Interviewer: The target is a MaoC-like domain-containing protein from Oomycota.

Target sequence: MSLPVGAIPALDVDAHVTHTFSLADTTRFAALNGDSNPIHTDVAFALAAGHPAPIVQGMLSASLFATIFGKTIPGAVYVAQAFRWRQPLLVDEAVTASIRVVRLRKRFVDCETICRKTATGEVVIEGQATVLLPKPTTTTD

Starting nanobody: QVQLVESGGGLVQVGGSLRLSCVVSGSIFSKLSVGWYRQAPGKRREMVADIFRSGSTQYAGSVKGRFTISRDNAKKTSYLQMNNVKPEDTGVYYCRLWNFSDYWGQGTQVTVSS

Predicted structure:
Amino acid sequence: MSLPVGAIPALDVDAHVTHTFSLADTTRFAALNGDSNPIHTDVAFALAAGHPAPIVQGMLSASLFATIFGKTIPGAVYVAQAFRWRQPLLVDEAVTASIRVVRLRKRFVDCETICRKTATGEVVIEGQATVLLPKPTTTTD
Amino acid sequence: QVQLVESGGGLVQVGGSLRLSCVVSGSIFSKLSVGWYRQAPGKRREMVADIFRSGSTQYAGSVKGRFTISRDNAKKTSYLQMNNVKPEDTGVYYCRLWNFSDYWGQGTQVTVSS
Repeated sequence: MSLPVGAIPALDVDAHVTHTFSLADTTRFAALNGDSNPIHTDVAFALAAGHPAPIVQGMLSASLFATIFGKTIPGAVYVAQAFRWRQPLLVDEAVTASIRVVRLRKRFVDCETICRKTATGEVVIEGQATVLLPKPTTTTD
Repeated sequence: QVQLVESGGGLVQVGGSLRLSCVVSGSIFSKLSVGWYRQAPGKRREMVADIFRSGSTQYAGSVKGRFTISRDNAKKTSYLQMNNVKPEDTGVYYCRLWNFSDYWGQGTQVTVSS
């Protein structure tokens, strides 16, 4: 769902995205921001560390919340995010990220945010976010 | 207070069809996503199909094209239509209401025989 620019989302509205991060993706993210921890990009290293595959950078999987906000509320600005990782997400393991609007405070929208492994439903990330709506260009009732 | 009751399980021959139903008590049904999961003996419980509040769906690769999930908010019911069943579809099937809450049914057995 994508709201018109300037629209206020309704309370209890939710949105989601399902995505799979490949080893190429984790390698590109490492090149982009410098997170070269080999547990994310080196298969042999990840296996030696006790994981069945490299693990997706935690901040990369969390970035899916921003994807949802950008698609759902064009022009919204991310203001705050708090979350906790509950378990690693493996490369090539599908994840479903979701948001739900829980409170409206003028132009601030407070949301719950959660990522779950698509295959098992187990939680990878849980937390909450606040985004700031773009200023309306014309007020209409 | 929220109860999920699966029905429609049983014995079905390879290549056959079966329709599972999940009836939910309570108005919360329309506020949550529905998932169907299955668990074969000795294996972990895994997603078969999801239907979101929006009506969008997602499927495990092993059932795509053969199974269809649907929901009827007026009847507070989700359906899983299983077509062209295979032996590997044998297991206990659970419905789940999820998103930011989690509720599970008791499960219904599906056994695919040759």

Designer: Every structure and outcome here is a computed prediction, and none comes from an assay.

Interviewer: Numbering sequentially along each chain, the first step is K31R in the binder's CDR1 with N99P in CDR3. What happens?

Designer: Computed binding goes down sharply, so the start remains the incumbent. K31 forms a salt bridge with target D12, and N99's backbone hydrogen-bonds to target R116. The variant has no reliable pose to show which replacement hurts.

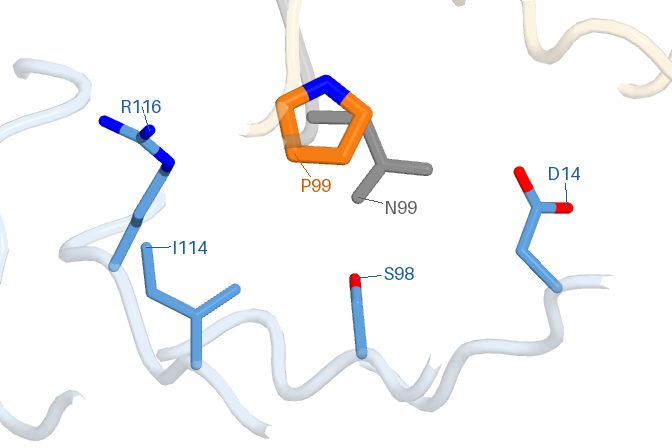
N99P overlaid on the earlier pose, with the old side chain gray, the new one orange, and target S98, I114 and R116 blue. Dashes in these pictures mark polar contacts in a single prediction; the discussion ignores those that don't recur across predictions.

Interviewer: What about N99P with L32N in CDR1 and S54D in CDR2?

Designer: Computed binding goes up, and all three are kept. P99 retains the backbone bond and adds packing against target S98 and I114, while binder W98 gains contact with target T96. Position 32 makes no lasting contact either way, and D54 only grazes target H16. Proline's ring may suit the nonpolar isoleucine, which casts suspicion on K31R in the previous step, though neither is isolated.

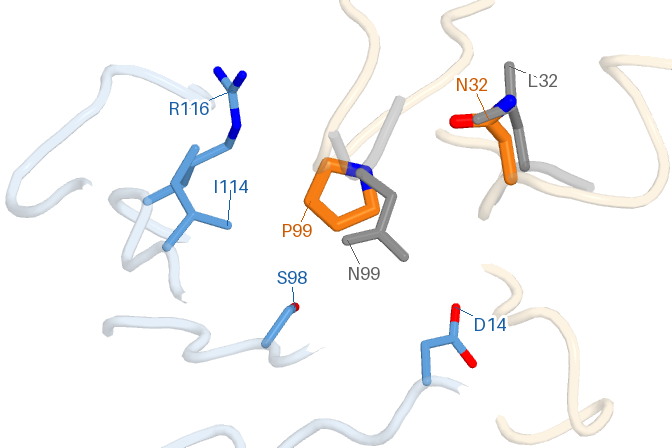
N99P and L32N, with target S98, I114 and R116.

Interviewer: And S33Q in CDR1 with W98F in CDR3?

Designer: The pair raises computed binding and gives a new incumbent. Q33 brushes target S98, where serine has no steady contact. The smaller ring at binder 98 still rests against target R116 but leaves target T96, and binder P99 loses target S98. These contacts don't explain the gain.

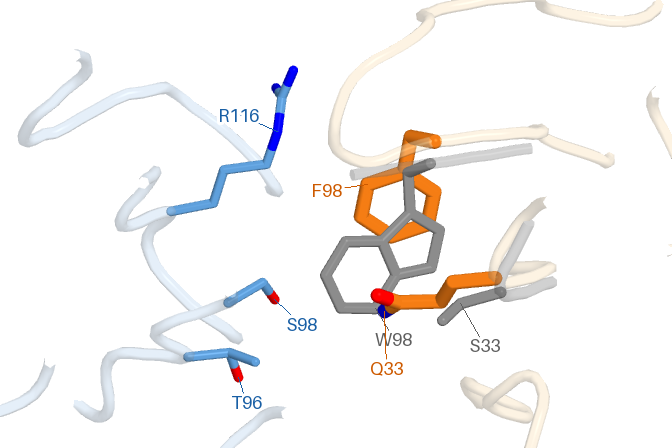
W98F and S33Q, with target T96, S98 and R116.

Interviewer: How does D54R fare with R96W in CDR3?

Designer: Computed binding falls steeply, and neither is kept. R54 reaches target M1. Tryptophan packs against target R116 and G121, removing a like-charge pairing with the former but also arginine's hydrogen bond to the latter's backbone. Binder D102 loses its salt bridge to target R116, F98 its packing there, and S56 its bond to target H16. Those losses may outweigh new hydrogen bonds from binder Q33 and Y37.

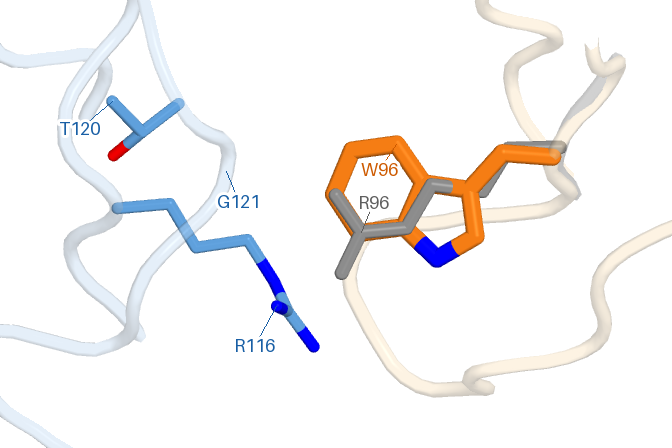
R96W, with target R116, T120 and G121.

Interviewer: Suppose the step is Q33Y, R96Q and, in CDR2, S56A?

Designer: There is a large drop in computed binding, so the incumbent stays. No dependable pose emerges. Alanine lacks the hydroxyl that can bond to target H16, glutamine may fall short of target G121, and tyrosine adds bulk near target S98. Any of these could contribute.

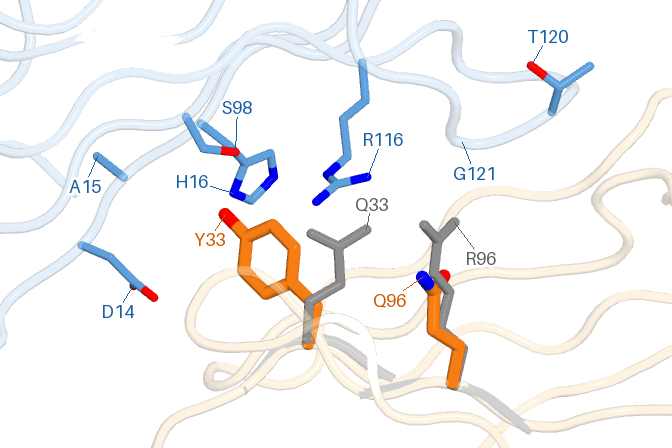
Q33Y and R96Q overlaid on the earlier pose, with target S98, R116 and G121.

Interviewer: What of F52L in CDR2 with F100H in CDR3?

Designer: Computed binding goes far down, and both are discarded. In the incumbent, F52 lies against target H16 and T96, while F100 covers target strand residues S98, I99, R100, E112, T113 and I114. The variant's placement is uncertain, but leucine loses the flat ring, and the smaller, more polar histidine may cover that patch poorly.

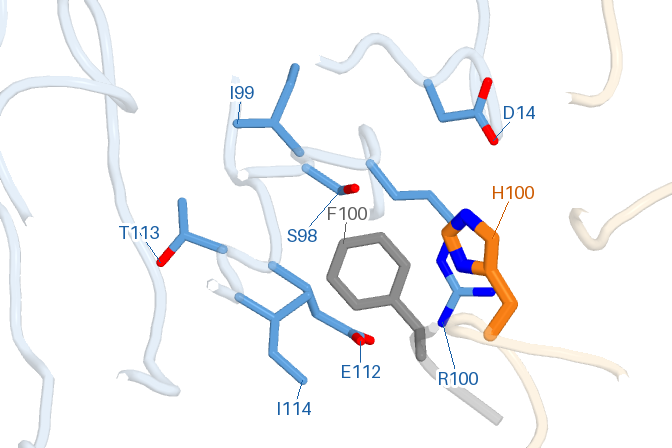
F100H overlaid on the earlier pose, with target S98, R100, E112 and I114.

Interviewer: Next come K31Y and two CDR2 replacements, D54H and Q58S.

Designer: They lower computed binding greatly and are dropped. Without a trustworthy pose, I can only infer why. Tyrosine cannot replace lysine's salt bridge with target D12, and serine may be too short for glutamine's hydrogen bonds to target T18 and T96. Binder D54 has little contact to lose.

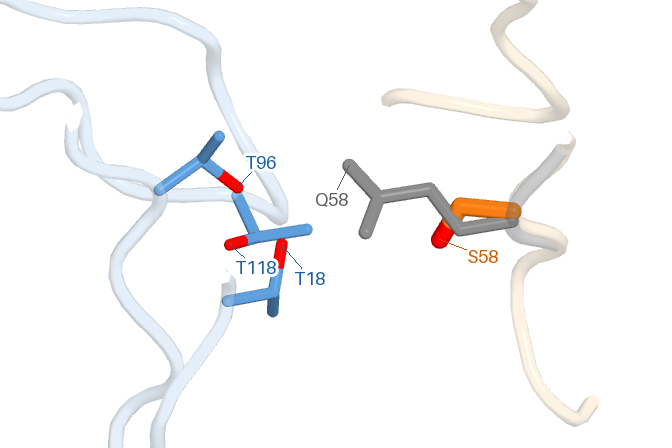
Q58S overlaid on the earlier pose, with target T18 and T96.

Interviewer: What do F52Y, R96H and P99L do?

Designer: Computed binding ends up far below the incumbent's. Y52 preserves the packing against target H16 and T96. H96 loses target G121 and just skims target R116. L99 keeps its backbone bond but trades target I114 for D14 and R100, while binder F100 loses target S98. A disturbed CDR3 fit seems plausible, though no single replacement can be blamed.

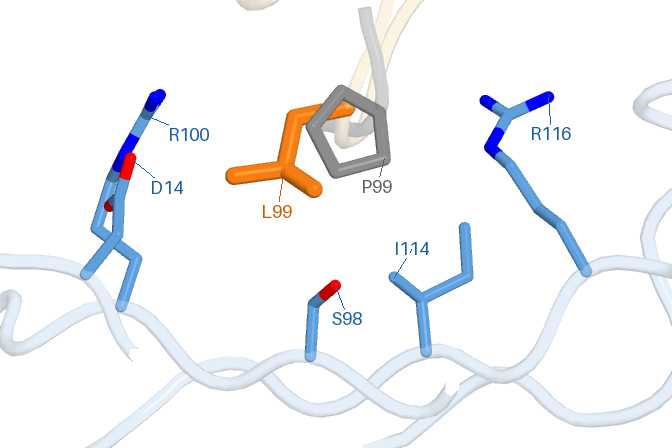
P99L, with target D14, R100, I114 and R116.

Interviewer: And F52Y alongside Q58D and P99N?

Designer: Down goes computed binding, by a wide margin, so none carries forward. The variant cannot be placed with confidence. Aspartate is shorter than glutamine and cannot donate a side-chain hydrogen bond to target T18 or T96, while restoring asparagine may forfeit proline's packing against target I114.

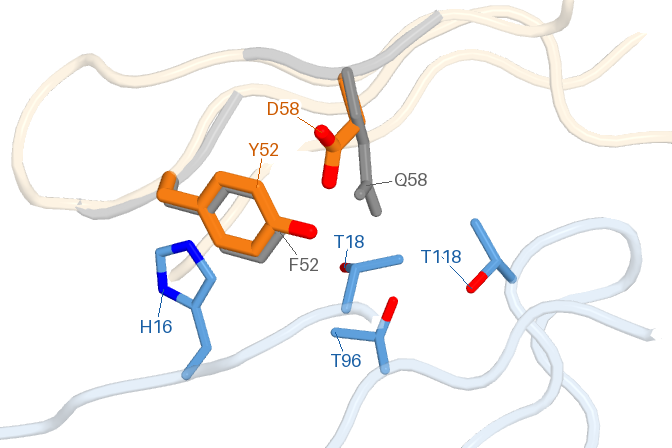
F52Y and Q58D overlaid on the earlier pose, with target H16, T18 and T96.

Interviewer: What if F52Y is paired with F100L?

Designer: Computed binding drops heavily, leaving the incumbent in place. Y52 holds target H16 but loses T96. Of the broad patch under phenylalanine, L100 retains only target R100. Binder K31 and Q33 gain hydrogen bonds, but binder R53 now sits near the like charge of target R100. Lost packing is a likely cause.

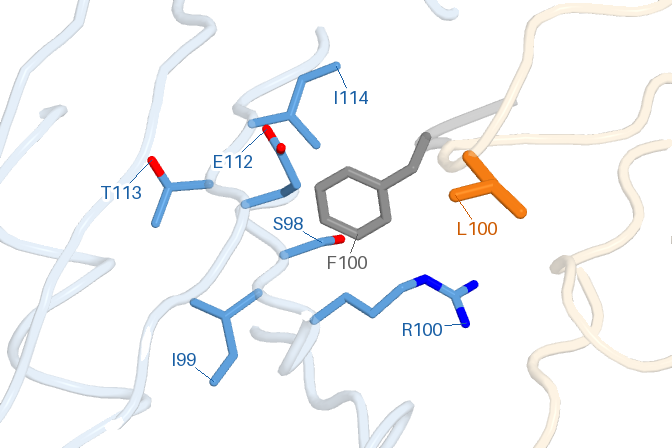
F100L, with target S98, R100, E112 and I114.

Interviewer: How about F52L with R96Q?

Designer: This step cuts computed binding severely and is set aside. No clear pose results. Binder F100 is unchanged, so losing the ring beside target H16, arginine's reach to target G121, or both appears sufficient.

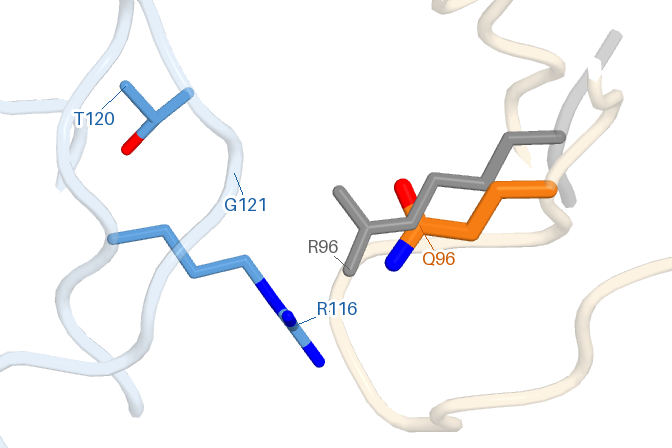
R96Q, with target R116, T120 and G121.

Interviewer: And S56L with F100H?

Designer: Computed binding again goes down a long way, and neither stays. The pose is unresolved, but leucine's side chain cannot hydrogen-bond to target H16. F100H has now fared badly with different partners, which suggests, without proving, that its patch prefers a nonpolar ring.

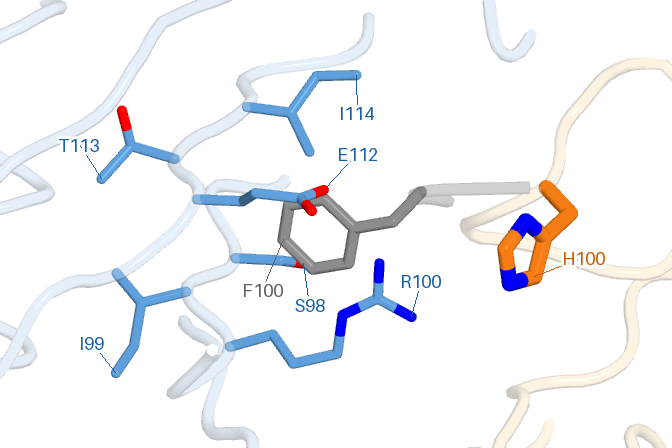
F100H overlaid on the earlier pose, with target I99, R100, T113 and I114.

Interviewer: What follows from R53H in CDR2 with R96F and S101M in CDR3?

Designer: A steep decline in computed binding, so the incumbent holds. R53 forms a salt bridge with target D14 and hydrogen-bonds to the backbone of target D12. Histidine, shorter and mostly neutral, probably cannot do both. Phenylalanine's ring cannot hydrogen-bond to target G121, and binder S101 has only a glancing contact with target R116 to lose. No credible pose confirms this reading.

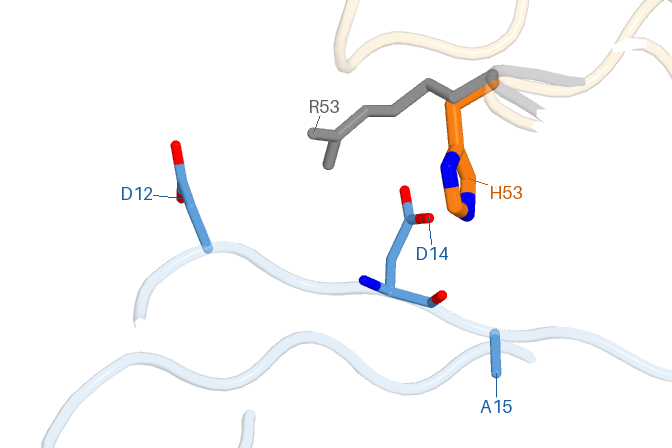
R53H overlaid on the earlier pose, with target D12 and D14.

Interviewer: What about F98W with F100Y?

Designer: Computed binding is much lower, and both are rejected. W98 still leans on target R116. Y100 hydrogen-bonds to target D14 and the I99 backbone, but no longer packs against target I99, E112, T113 or I114. Since earlier incumbents tolerate W98, I suspect the hydroxyl draws the ring off its patch.

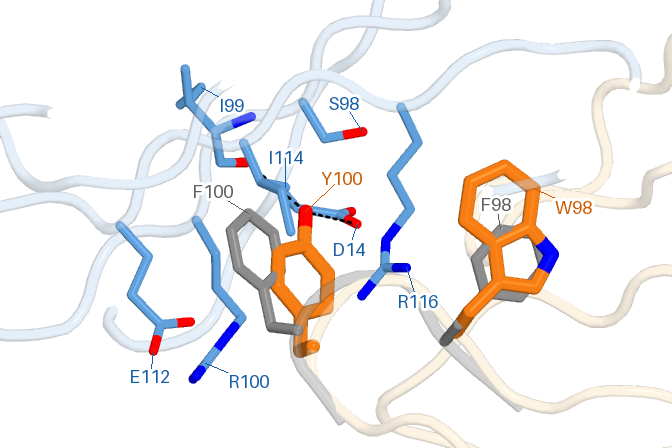
F100Y and F98W, with target D14, I99, I114 and R116.

Interviewer: And Q58E, P99Q and F100E together?

Designer: They send computed binding far down and are not kept. There is no convincing pose. E100 would replace a nonpolar ring with negative charge near target E112, Q99 removes the ring beside target I114, and E58 loses the amide that bonds to target T18 and T96.

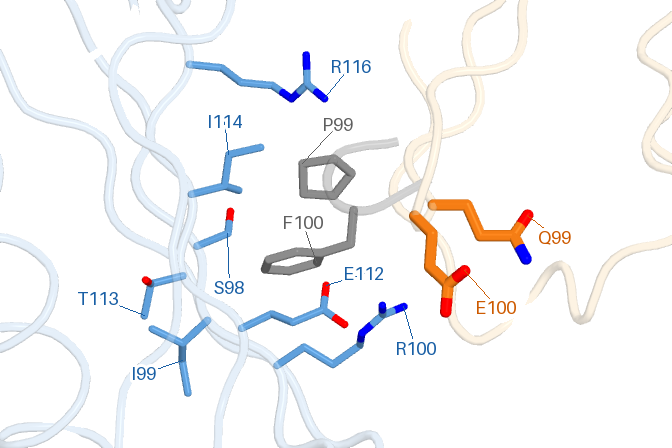
F100E and P99Q overlaid on the earlier pose, with target R100, E112 and I114.

Interviewer: Which design is best overall?

Designer: The one carrying L32N, S33Q, S54D, W98F and N99P. Its computed binding is far above the start's, and its interface is confidently predicted.

Final sequence: QVQLVESGGGLVQVGGSLRLSCVVSGSIFSKNQVGWYRQAPGKRREMVADIFRDGSTQYAGSVKGRFTISRDNAKKTSYLQMNNVKPEDTGVYYCRLFPFSDYWGQGTQVTVSS

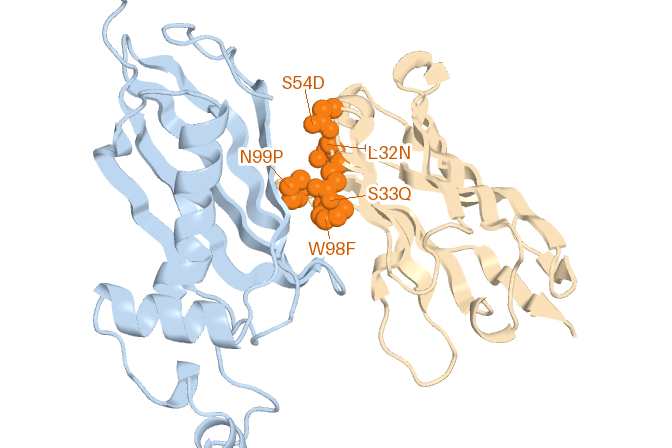
The final complex, with the target pale blue, the binder pale orange and side chains that differ from the start as orange spheres.

Interviewer: What does this target want from a binder?

Designer: The predictions favor a CDR3 that packs against the target's strands: phenylalanine at binder 100, proline at 99 against target I114, and phenylalanine at 98 against target R116, which also pairs with binder D102. They favor keeping binder R96, which reaches target G121, despite the nearby positive charge.

Elsewhere they favor positive side chains at binder 31 and 53 facing target D12 and D14, phenylalanine at 52, and hydrogen bonds from serine 56 and glutamine 58. The binder's framework Y37 and M47, never varied, rest on the target's T118 to T120 loop.

They disfavor polar, charged or smaller residues at binder 100, and trading broad packing for extra hydrogen bonds. Because every step combines replacements, each preference for a single position remains an inference.